# Side-chain changes in a minibinder against a DUF1802 family protein

The target, a bacterial DUF1802 family protein: MTQGFKELSSVCQAIASGRQSVLLRKAGLRESTAESVFQAKSFYLLPTLYHEKGSKSVTPDFSISLRVEIIRAGDLLDWSHIEKILPLTAYHPPTIREHFDSRNEHLLHFAHIRAFALSPIWQLPHTPALSGCRSWFDLPSPPAQITETAVPETSTIRQIAQLLP

The starting design, an 88-residue minibinder: MEGMTKEEALKFYLLAAQSHLEVAREIAGAPLPMKYKKMHFGNMIVFIARALKLEDPEALKEKAKKMSPEEKEKYIKEVIEELKKELQ

Co-folded model of the target and the binder:
């Protein structure tokens, strides 16, 4: 089963360029555990400009440039740790603080990942099956011609790994 | 940056800029698209402009375009070190 995970285009670019190796999420009311938030160990990133809220205009087709593998997942229970990680990511600190505090639960779920750049980029048409305010989507099989190259492990990626619990 | 103190924002911008500088240096010879290499320099400049509280970050970008890659790196390292003194 080929899985897609929607993530901000800015975060996808940070991962592809060797700067970021962590995904951050807050469980929704229906996703009560870390396992329900990061459901697969290997998945493709579906880049998006918006991840929630309000009415949206037409979502463009996806340019899938990355497959990622979860090395490990866990929880961040202390804002002081999250605060040190955020400058090494493309996440917006006020938005992440809002998620951390939501429902007075004071936690985020993380996935420490390694990333693989796709060549050529997988152009996937937007369809109703890929719409919605959820993270996970079933994808068709990737084109056979796609090859993968590991994204370089930079000192910043190693620093993120050291900061994660 | 909404909800952050001036000191918190300055620290965030400096760390983000430093991260981009270090990554740009480390990937210079890597088989990555040139757009990603250029992106790190651009983002570094944006975060430095924010840390310097510049009203027109495009002026800094135009100055930087006139520098060699080596001149850019040296200038940016000096600015980051100056700004770190403000956190002390």

The binder's first helix runs from Phe12, against target Leu86, Pro87 and Pro93, past target Arg19 to Glu26, beside target Thr154 and Ser155. Its second helix meets target Gln13, Ala16, Ser17, Arg19 and Pro152. All structures here are computed models, and all binding outcomes are predictions rather than measurements.

Each trial changes the working design, the best one so far. Changes always refer to binder residues.

## Trial 1: p.Glu26Asn

The change p.Glu26Asn is predicted to be strongly deleterious. Glu26 packs against target Thr154 and Ser155 and hydrogen-bonds to the serine's side chain and backbone. Asparagine is shorter and uncharged, but the variant cannot be placed reliably, so the cause is uncertain. Glu26 stays.

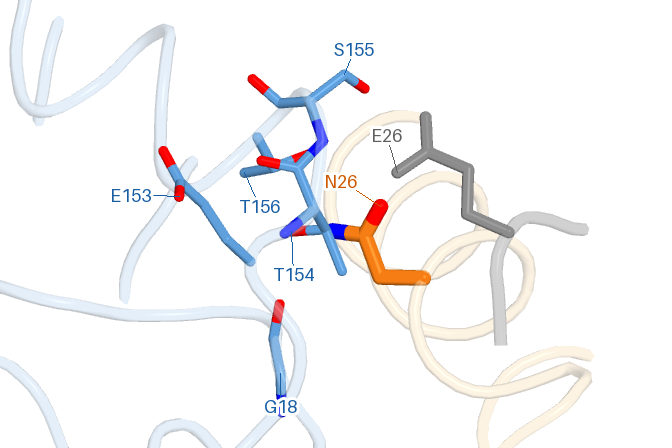
Close-up of p.Glu26Asn overlaid on the earlier pose near target Thr154 and Ser155, with the old side chain gray, the new one orange and target residues blue. Each close-up shows one of several predicted models, with close polar atoms joined by dashes; the text counts only contacts that most of the models share.

## Trial 2: p.Glu8Asn, p.Leu32Ile, p.His40Leu

Together, p.Glu8Asn, p.Leu32Ile and p.His40Leu greatly reduce predicted binding. Asn8 removes a negative charge near target Glu83, but Leu32's fit against target Pro152 is altered, and leucine cannot reproduce His40's hydrogen bonds to target Ser17. No dependable binding mode emerges, and all three are discarded.

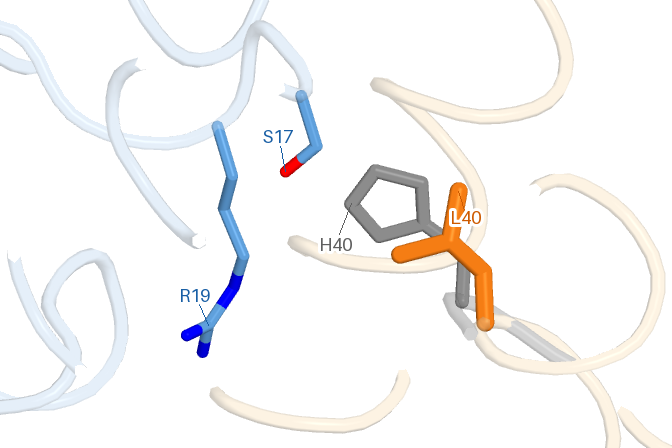
The change p.His40Leu on the earlier pose, beside target Ser17 and Arg19.

## Trial 3: p.His40Val

Alone, p.His40Val is predicted to destabilize the complex severely. The binder's placement becomes uncertain. His40 lies against target Ser17 and Arg19, a polar patch that probably suits a nonpolar side chain poorly. Valine is rejected.

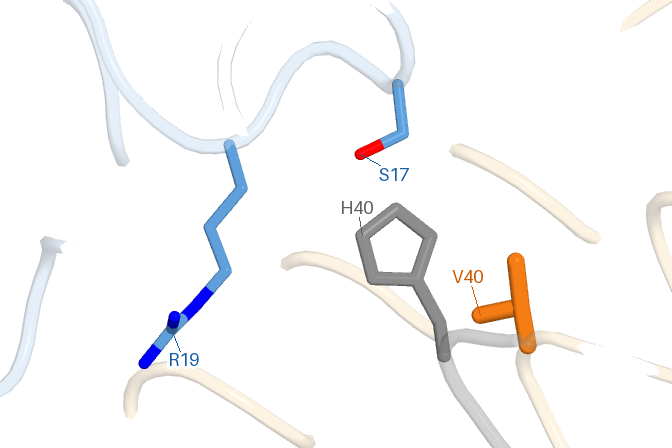
The change p.His40Val on the earlier pose, with target Ser17 and Arg19.

## Trial 4: p.His40Asp, p.Lys72Leu, p.Lys77Glu

With p.His40Asp, p.Lys72Leu and p.Lys77Glu, predicted binding is improved. Asp40 gives up the histidine's contacts and only grazes target Gln13, while positions 72 and 77, in the fourth helix, have no lasting target contact. Binder Ile27 and Tyr36 form new contacts with target Ser17, though binder Ser19 loses its hydrogen bond to target Arg19.

A negative charge near that arginine may help, but no single change can be credited. All three enter the working design.

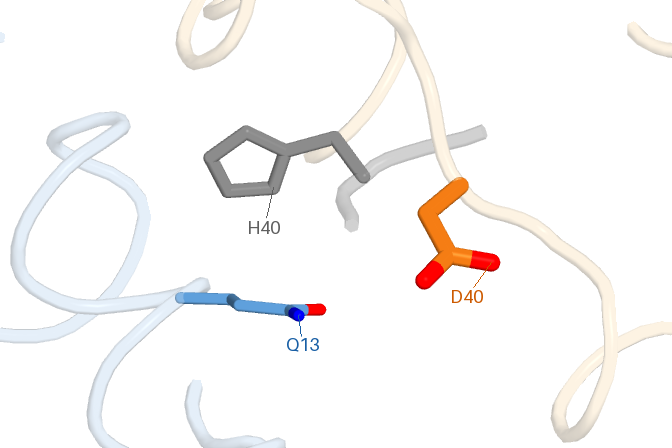
The change p.His40Asp near target Gln13, with the old binder laid onto the new pose.

## Trial 5: p.Phe12Ile, p.Glu22Leu, p.Lys35Met

The modelled interaction gets much weaker with p.Phe12Ile, p.Glu22Leu and p.Lys35Met. Ile12 still meets target Leu86, Pro87 and Pro93 and adds Glu83, but the binder shifts. Positions 22 and 35 remain marginal contacts. A flat ring may fit the prolines better than a branched chain, although this trial cannot isolate that. None is kept.

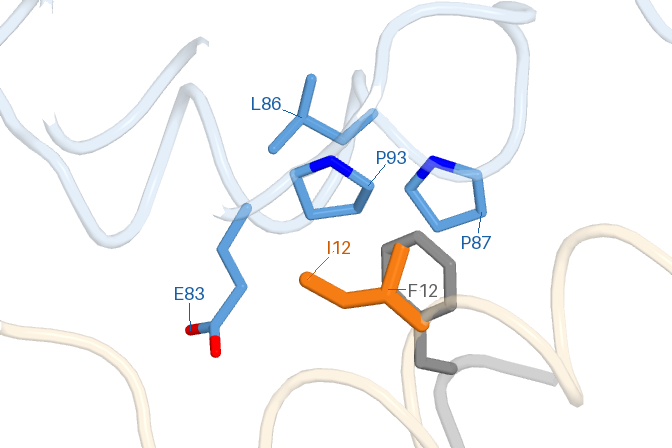
The change p.Phe12Ile among target Glu83, Leu86, Pro87 and Pro93.

## Trial 6: p.Phe12Leu, p.Pro31Asn, p.Tyr36Lys

A variant carrying p.Phe12Leu, p.Pro31Asn and p.Tyr36Lys is predicted to bind far worse and is dropped. It loses the rings of Phe12 and of Tyr36, which rests on target Ala16, as well as a rigid proline in the second helix. Poorer packing is plausible, but the modelled arrangement is too uncertain to confirm it.

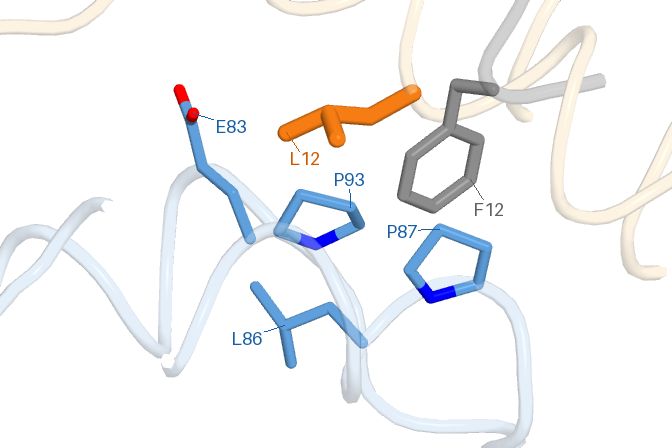
The change p.Phe12Leu with target Glu83, Leu86, Pro87 and Pro93.

## Trial 7: p.Phe12Glu, p.His20Phe

Pairing p.Phe12Glu with p.His20Phe sharply reduces predicted binding. The first brings charge to a nonpolar patch, and the second removes His20's ability to hydrogen-bond with target Arg19. Either could explain why the binder finds no convincing position. Both are discarded.

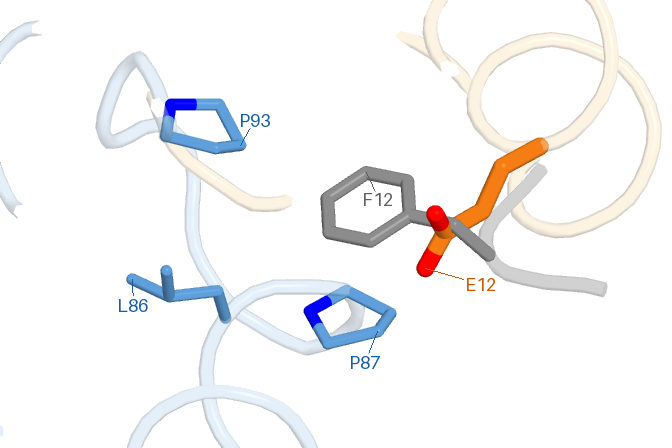
The change p.Phe12Glu on the earlier pose, facing target Leu86, Pro87 and Pro93.

## Trial 8: p.Phe12Leu, p.Ile27Phe, p.Leu32Ala

The combination of p.Phe12Leu, p.Ile27Phe and p.Leu32Ala is predicted to be highly deleterious. Besides losing the Phe12 ring, it adds bulk where Ile27 meets target Ser17 and trims the side chain covering target Thr149 and Pro152. With no trustworthy complex, these effects cannot be separated. The working design stands.

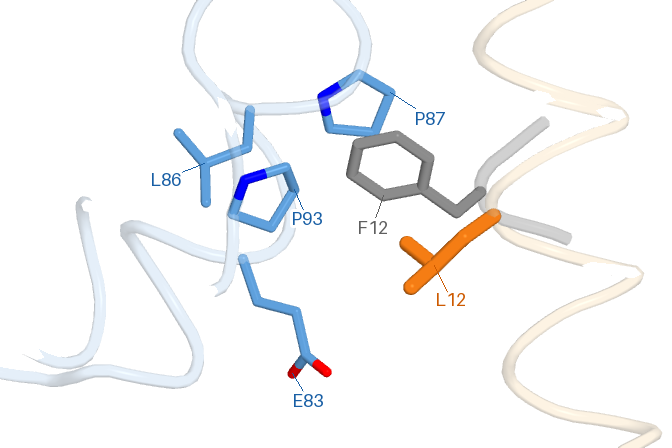
The change p.Phe12Leu on the earlier pose, near target Glu83, Leu86, Pro87 and Pro93.

## Trial 9: p.Phe12Met, p.Glu22Arg, p.Leu32Phe

Introducing p.Phe12Met, p.Glu22Arg and p.Leu32Phe makes the modelled interaction far weaker. A flexible chain replaces the ring at 12, the charge reverses beside target Ser155, and position 32 grows against target Thr149 and Pro152. The docking is unreliable, so the cause stays open, and nothing carries forward.

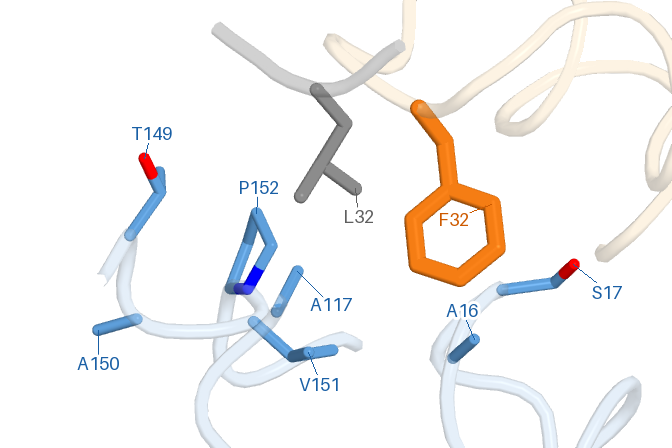
The change p.Leu32Phe on the earlier pose, near target Ala16, Ser17, Ala117 and Thr149 to Pro152.

## Trial 10: p.Ala28Lys

The single change p.Ala28Lys is predicted to be beneficial. Neither side chain at this loop position holds a target contact, so the effect is probably indirect. Binder Val23 gains packing with target Gly18, binder Leu32 reaches target Val151, and binder Tyr36 hydrogen-bonds to the backbone of target Ser65. Binder Glu8 also no longer sits close to the like-charged target Glu83. Lys28 is kept.

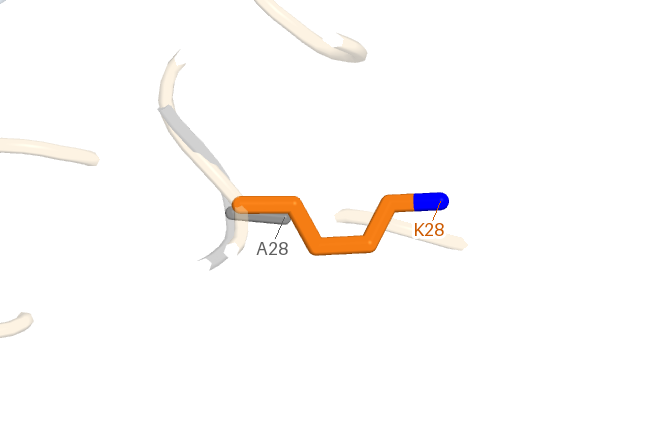
The change p.Ala28Lys, with no target residue close enough to draw.

## Trial 11: p.Glu22Arg

On its own, p.Glu22Arg is predicted to destabilize the complex greatly. Glu22 only brushes target Ser155, Thr156 and Gln159, whereas arginine hydrogen-bonds to each. Meanwhile, binder Ala16 loses target Pro87 and binder Tyr36 loses its backbone bond with target Ser17, though other packing appears. The contacts do not clearly explain the result, and added hydrogen bonds evidently guarantee nothing. Glu22 stays.

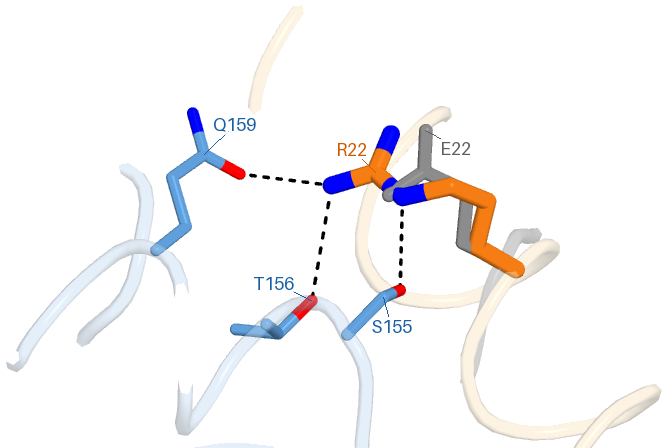
The change p.Glu22Arg beside target Ser155, Thr156 and Gln159.

## Trial 12: p.Met1Gln, p.Leu32Asn

With p.Met1Gln and p.Leu32Asn, the design is predicted to bind much worse. Met1 lies on target Pro93 and Pro94, and Leu32 on target Val151 and Pro152. Polar amides probably cover such nonpolar surfaces poorly, though the variant's position is unresolved and either change could be responsible. Neither is retained.

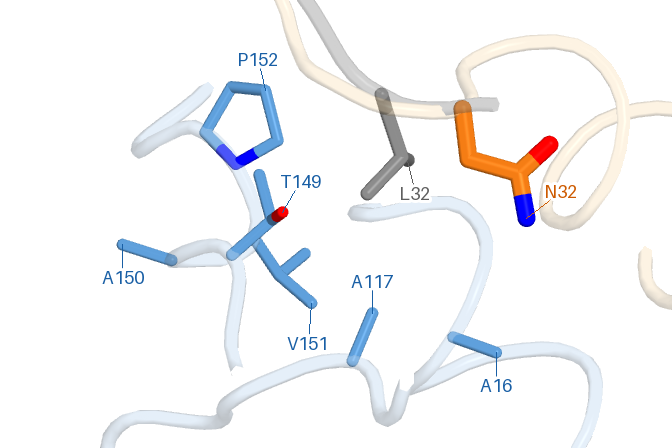
The change p.Leu32Asn on the earlier pose, near target Ala16, Ala117 and Thr149 to Pro152.

## Trial 13: p.Ser19Tyr, p.Ala30Trp, p.Asp40Tyr

Predicted binding falls steeply with p.Ser19Tyr, p.Ala30Trp and p.Asp40Tyr. In the current working design, binder Ser19 hydrogen-bonds to target Thr156, Ala30 skims target Pro152, and Asp40 forms a salt bridge with target Arg19. The large rings may crowd the interface, and tyrosine lacks the charge for that bridge. No credible complex results, and the set is rejected.

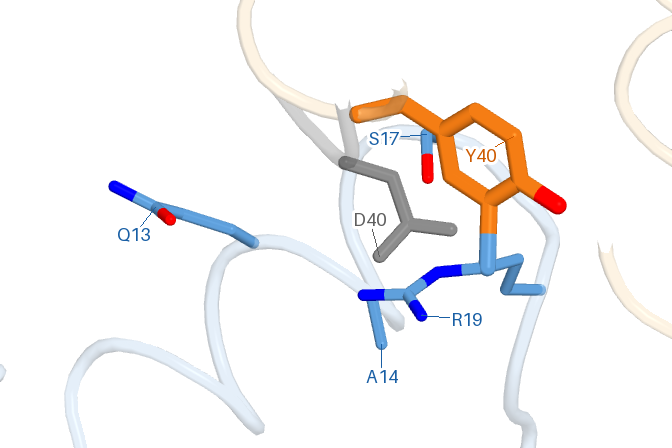
The change p.Asp40Tyr with target Gln13, Ala14, Ser17 and Arg19.

## Trial 14: p.Ala30Met, p.Lys37Leu

Together, p.Ala30Met and p.Lys37Leu are predicted to stabilize the complex. Glancing contacts become real packing: Met30 reaches from its loop onto target Pro152, and Leu37 settles against target Ser17. Binder Met1 and Met4 gain contacts along target His92 to Pro94, while those with target Gly18, Val151 and Thr156 recede. Fuller nonpolar coverage may explain the gain, and both changes join the working design.

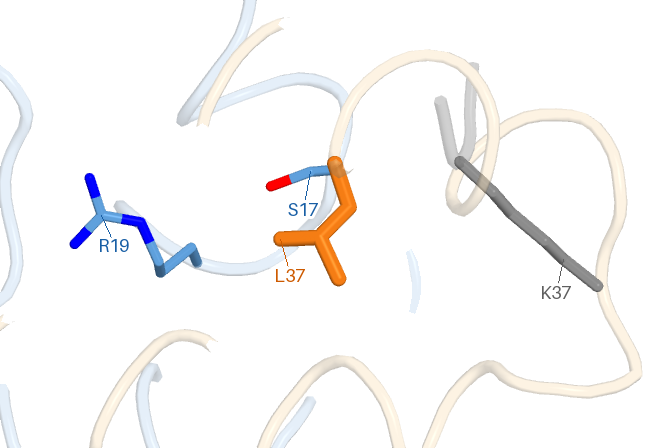
The change p.Lys37Leu near target Ser17 and Arg19, with the old binder laid onto the new pose.

## Trial 15: p.Val23Ile, p.Glu26Asp

The pair p.Val23Ile and p.Glu26Asp is predicted to be roughly neutral. Ile23 keeps target Arg19 and Thr154 and adds Thr156. The shorter Asp26 loses packing but preserves the hydrogen bonds to target Ser155. Gains and losses may cancel, and the pair is not adopted.

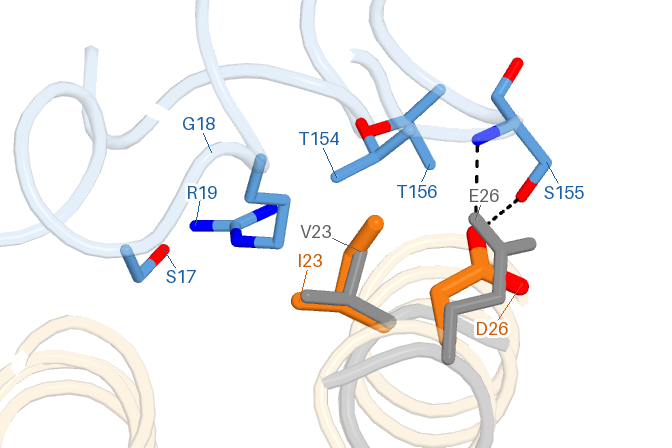
The changes p.Val23Ile and p.Glu26Asp amid target Ser17 to Arg19 and Thr154 to Thr156.

## Trial 16: p.Met1Trp, p.Glu26Thr

Predicted binding is essentially unchanged by p.Met1Trp and p.Glu26Thr. Trp1 leaves target His92 to Pro94, and Thr26 only grazes target Thr154. Binder Glu22 switches its hydrogen bond from target Gln159 to Ser155, perhaps compensating. Glu26's hydrogen bonds are thus dispensable here, so their loss is an incomplete explanation for trial 1. Neither change is kept.

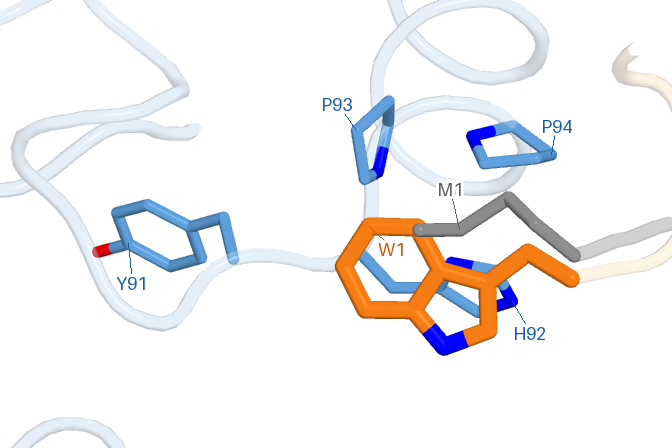
The change p.Met1Trp near target Tyr91, His92, Pro93 and Pro94.

## Trial 17: p.Leu15Glu

The modelled interaction stays about as strong with p.Leu15Glu. Like leucine, glutamate packs against target Pro87, presumably through its carbon stem. Leu15 remains.

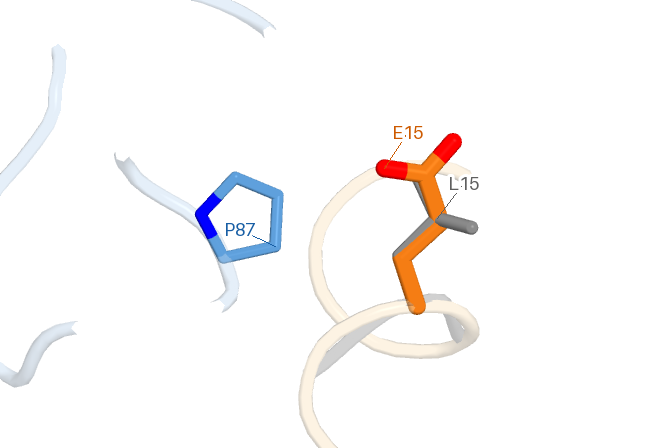
The change p.Leu15Glu beside target Pro87.

## The resulting design

The best design comes from trial 14 and carries p.Ala28Lys, p.Ala30Met, p.Lys37Leu, p.His40Asp, p.Lys72Leu and p.Lys77Glu. It is predicted to bind far better than the start, with a confidently modelled interface.

Its sequence: MEGMTKEEALKFYLLAAQSHLEVAREIKGMPLPMKYLKMDFGNMIVFIARALKLEDPEALKEKAKKMSPEELEKYIEEVIEELKKELQ

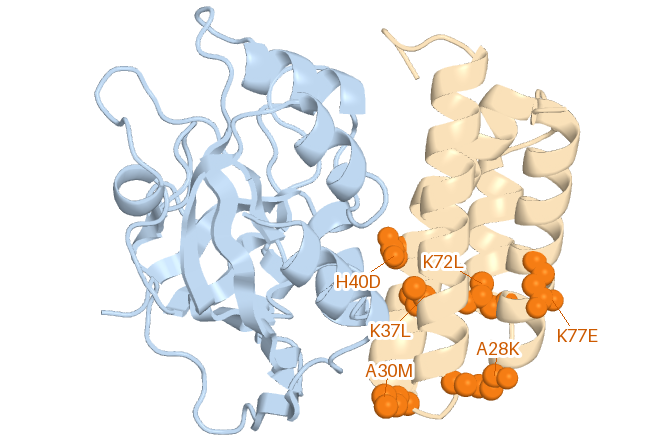
The whole final complex, with the target pale blue, the binder pale orange and side chains that differ from the start as orange spheres.

## What this target wants

The predictions favor nonpolar cover for the target's prolines: binder Phe12 over Leu86, Pro87 and Pro93, and Met30 on Pro152, with binder Leu37 alongside on target Ser17. Every variant replacing Phe12 or Leu32 fares far worse in the models, although each also carries other changes.

Around target Arg19, the models favor polar partners, with binder His20 hydrogen-bonding and Asp40 supplying a negative charge. Near target Ser155 and Gln159 they retain binder Glu22 and Glu26, though Asp or Thr at 26 is tolerated in combination. Away from direct contact, they prefer Lys28 to alanine.

Binder position 15 appears permissive, as do 1 and 23 in the pairs tried. The predictions argue against Arg22, Asn26, valine and probably other hydrophobic residues at 40, and adding several bulky rings at once.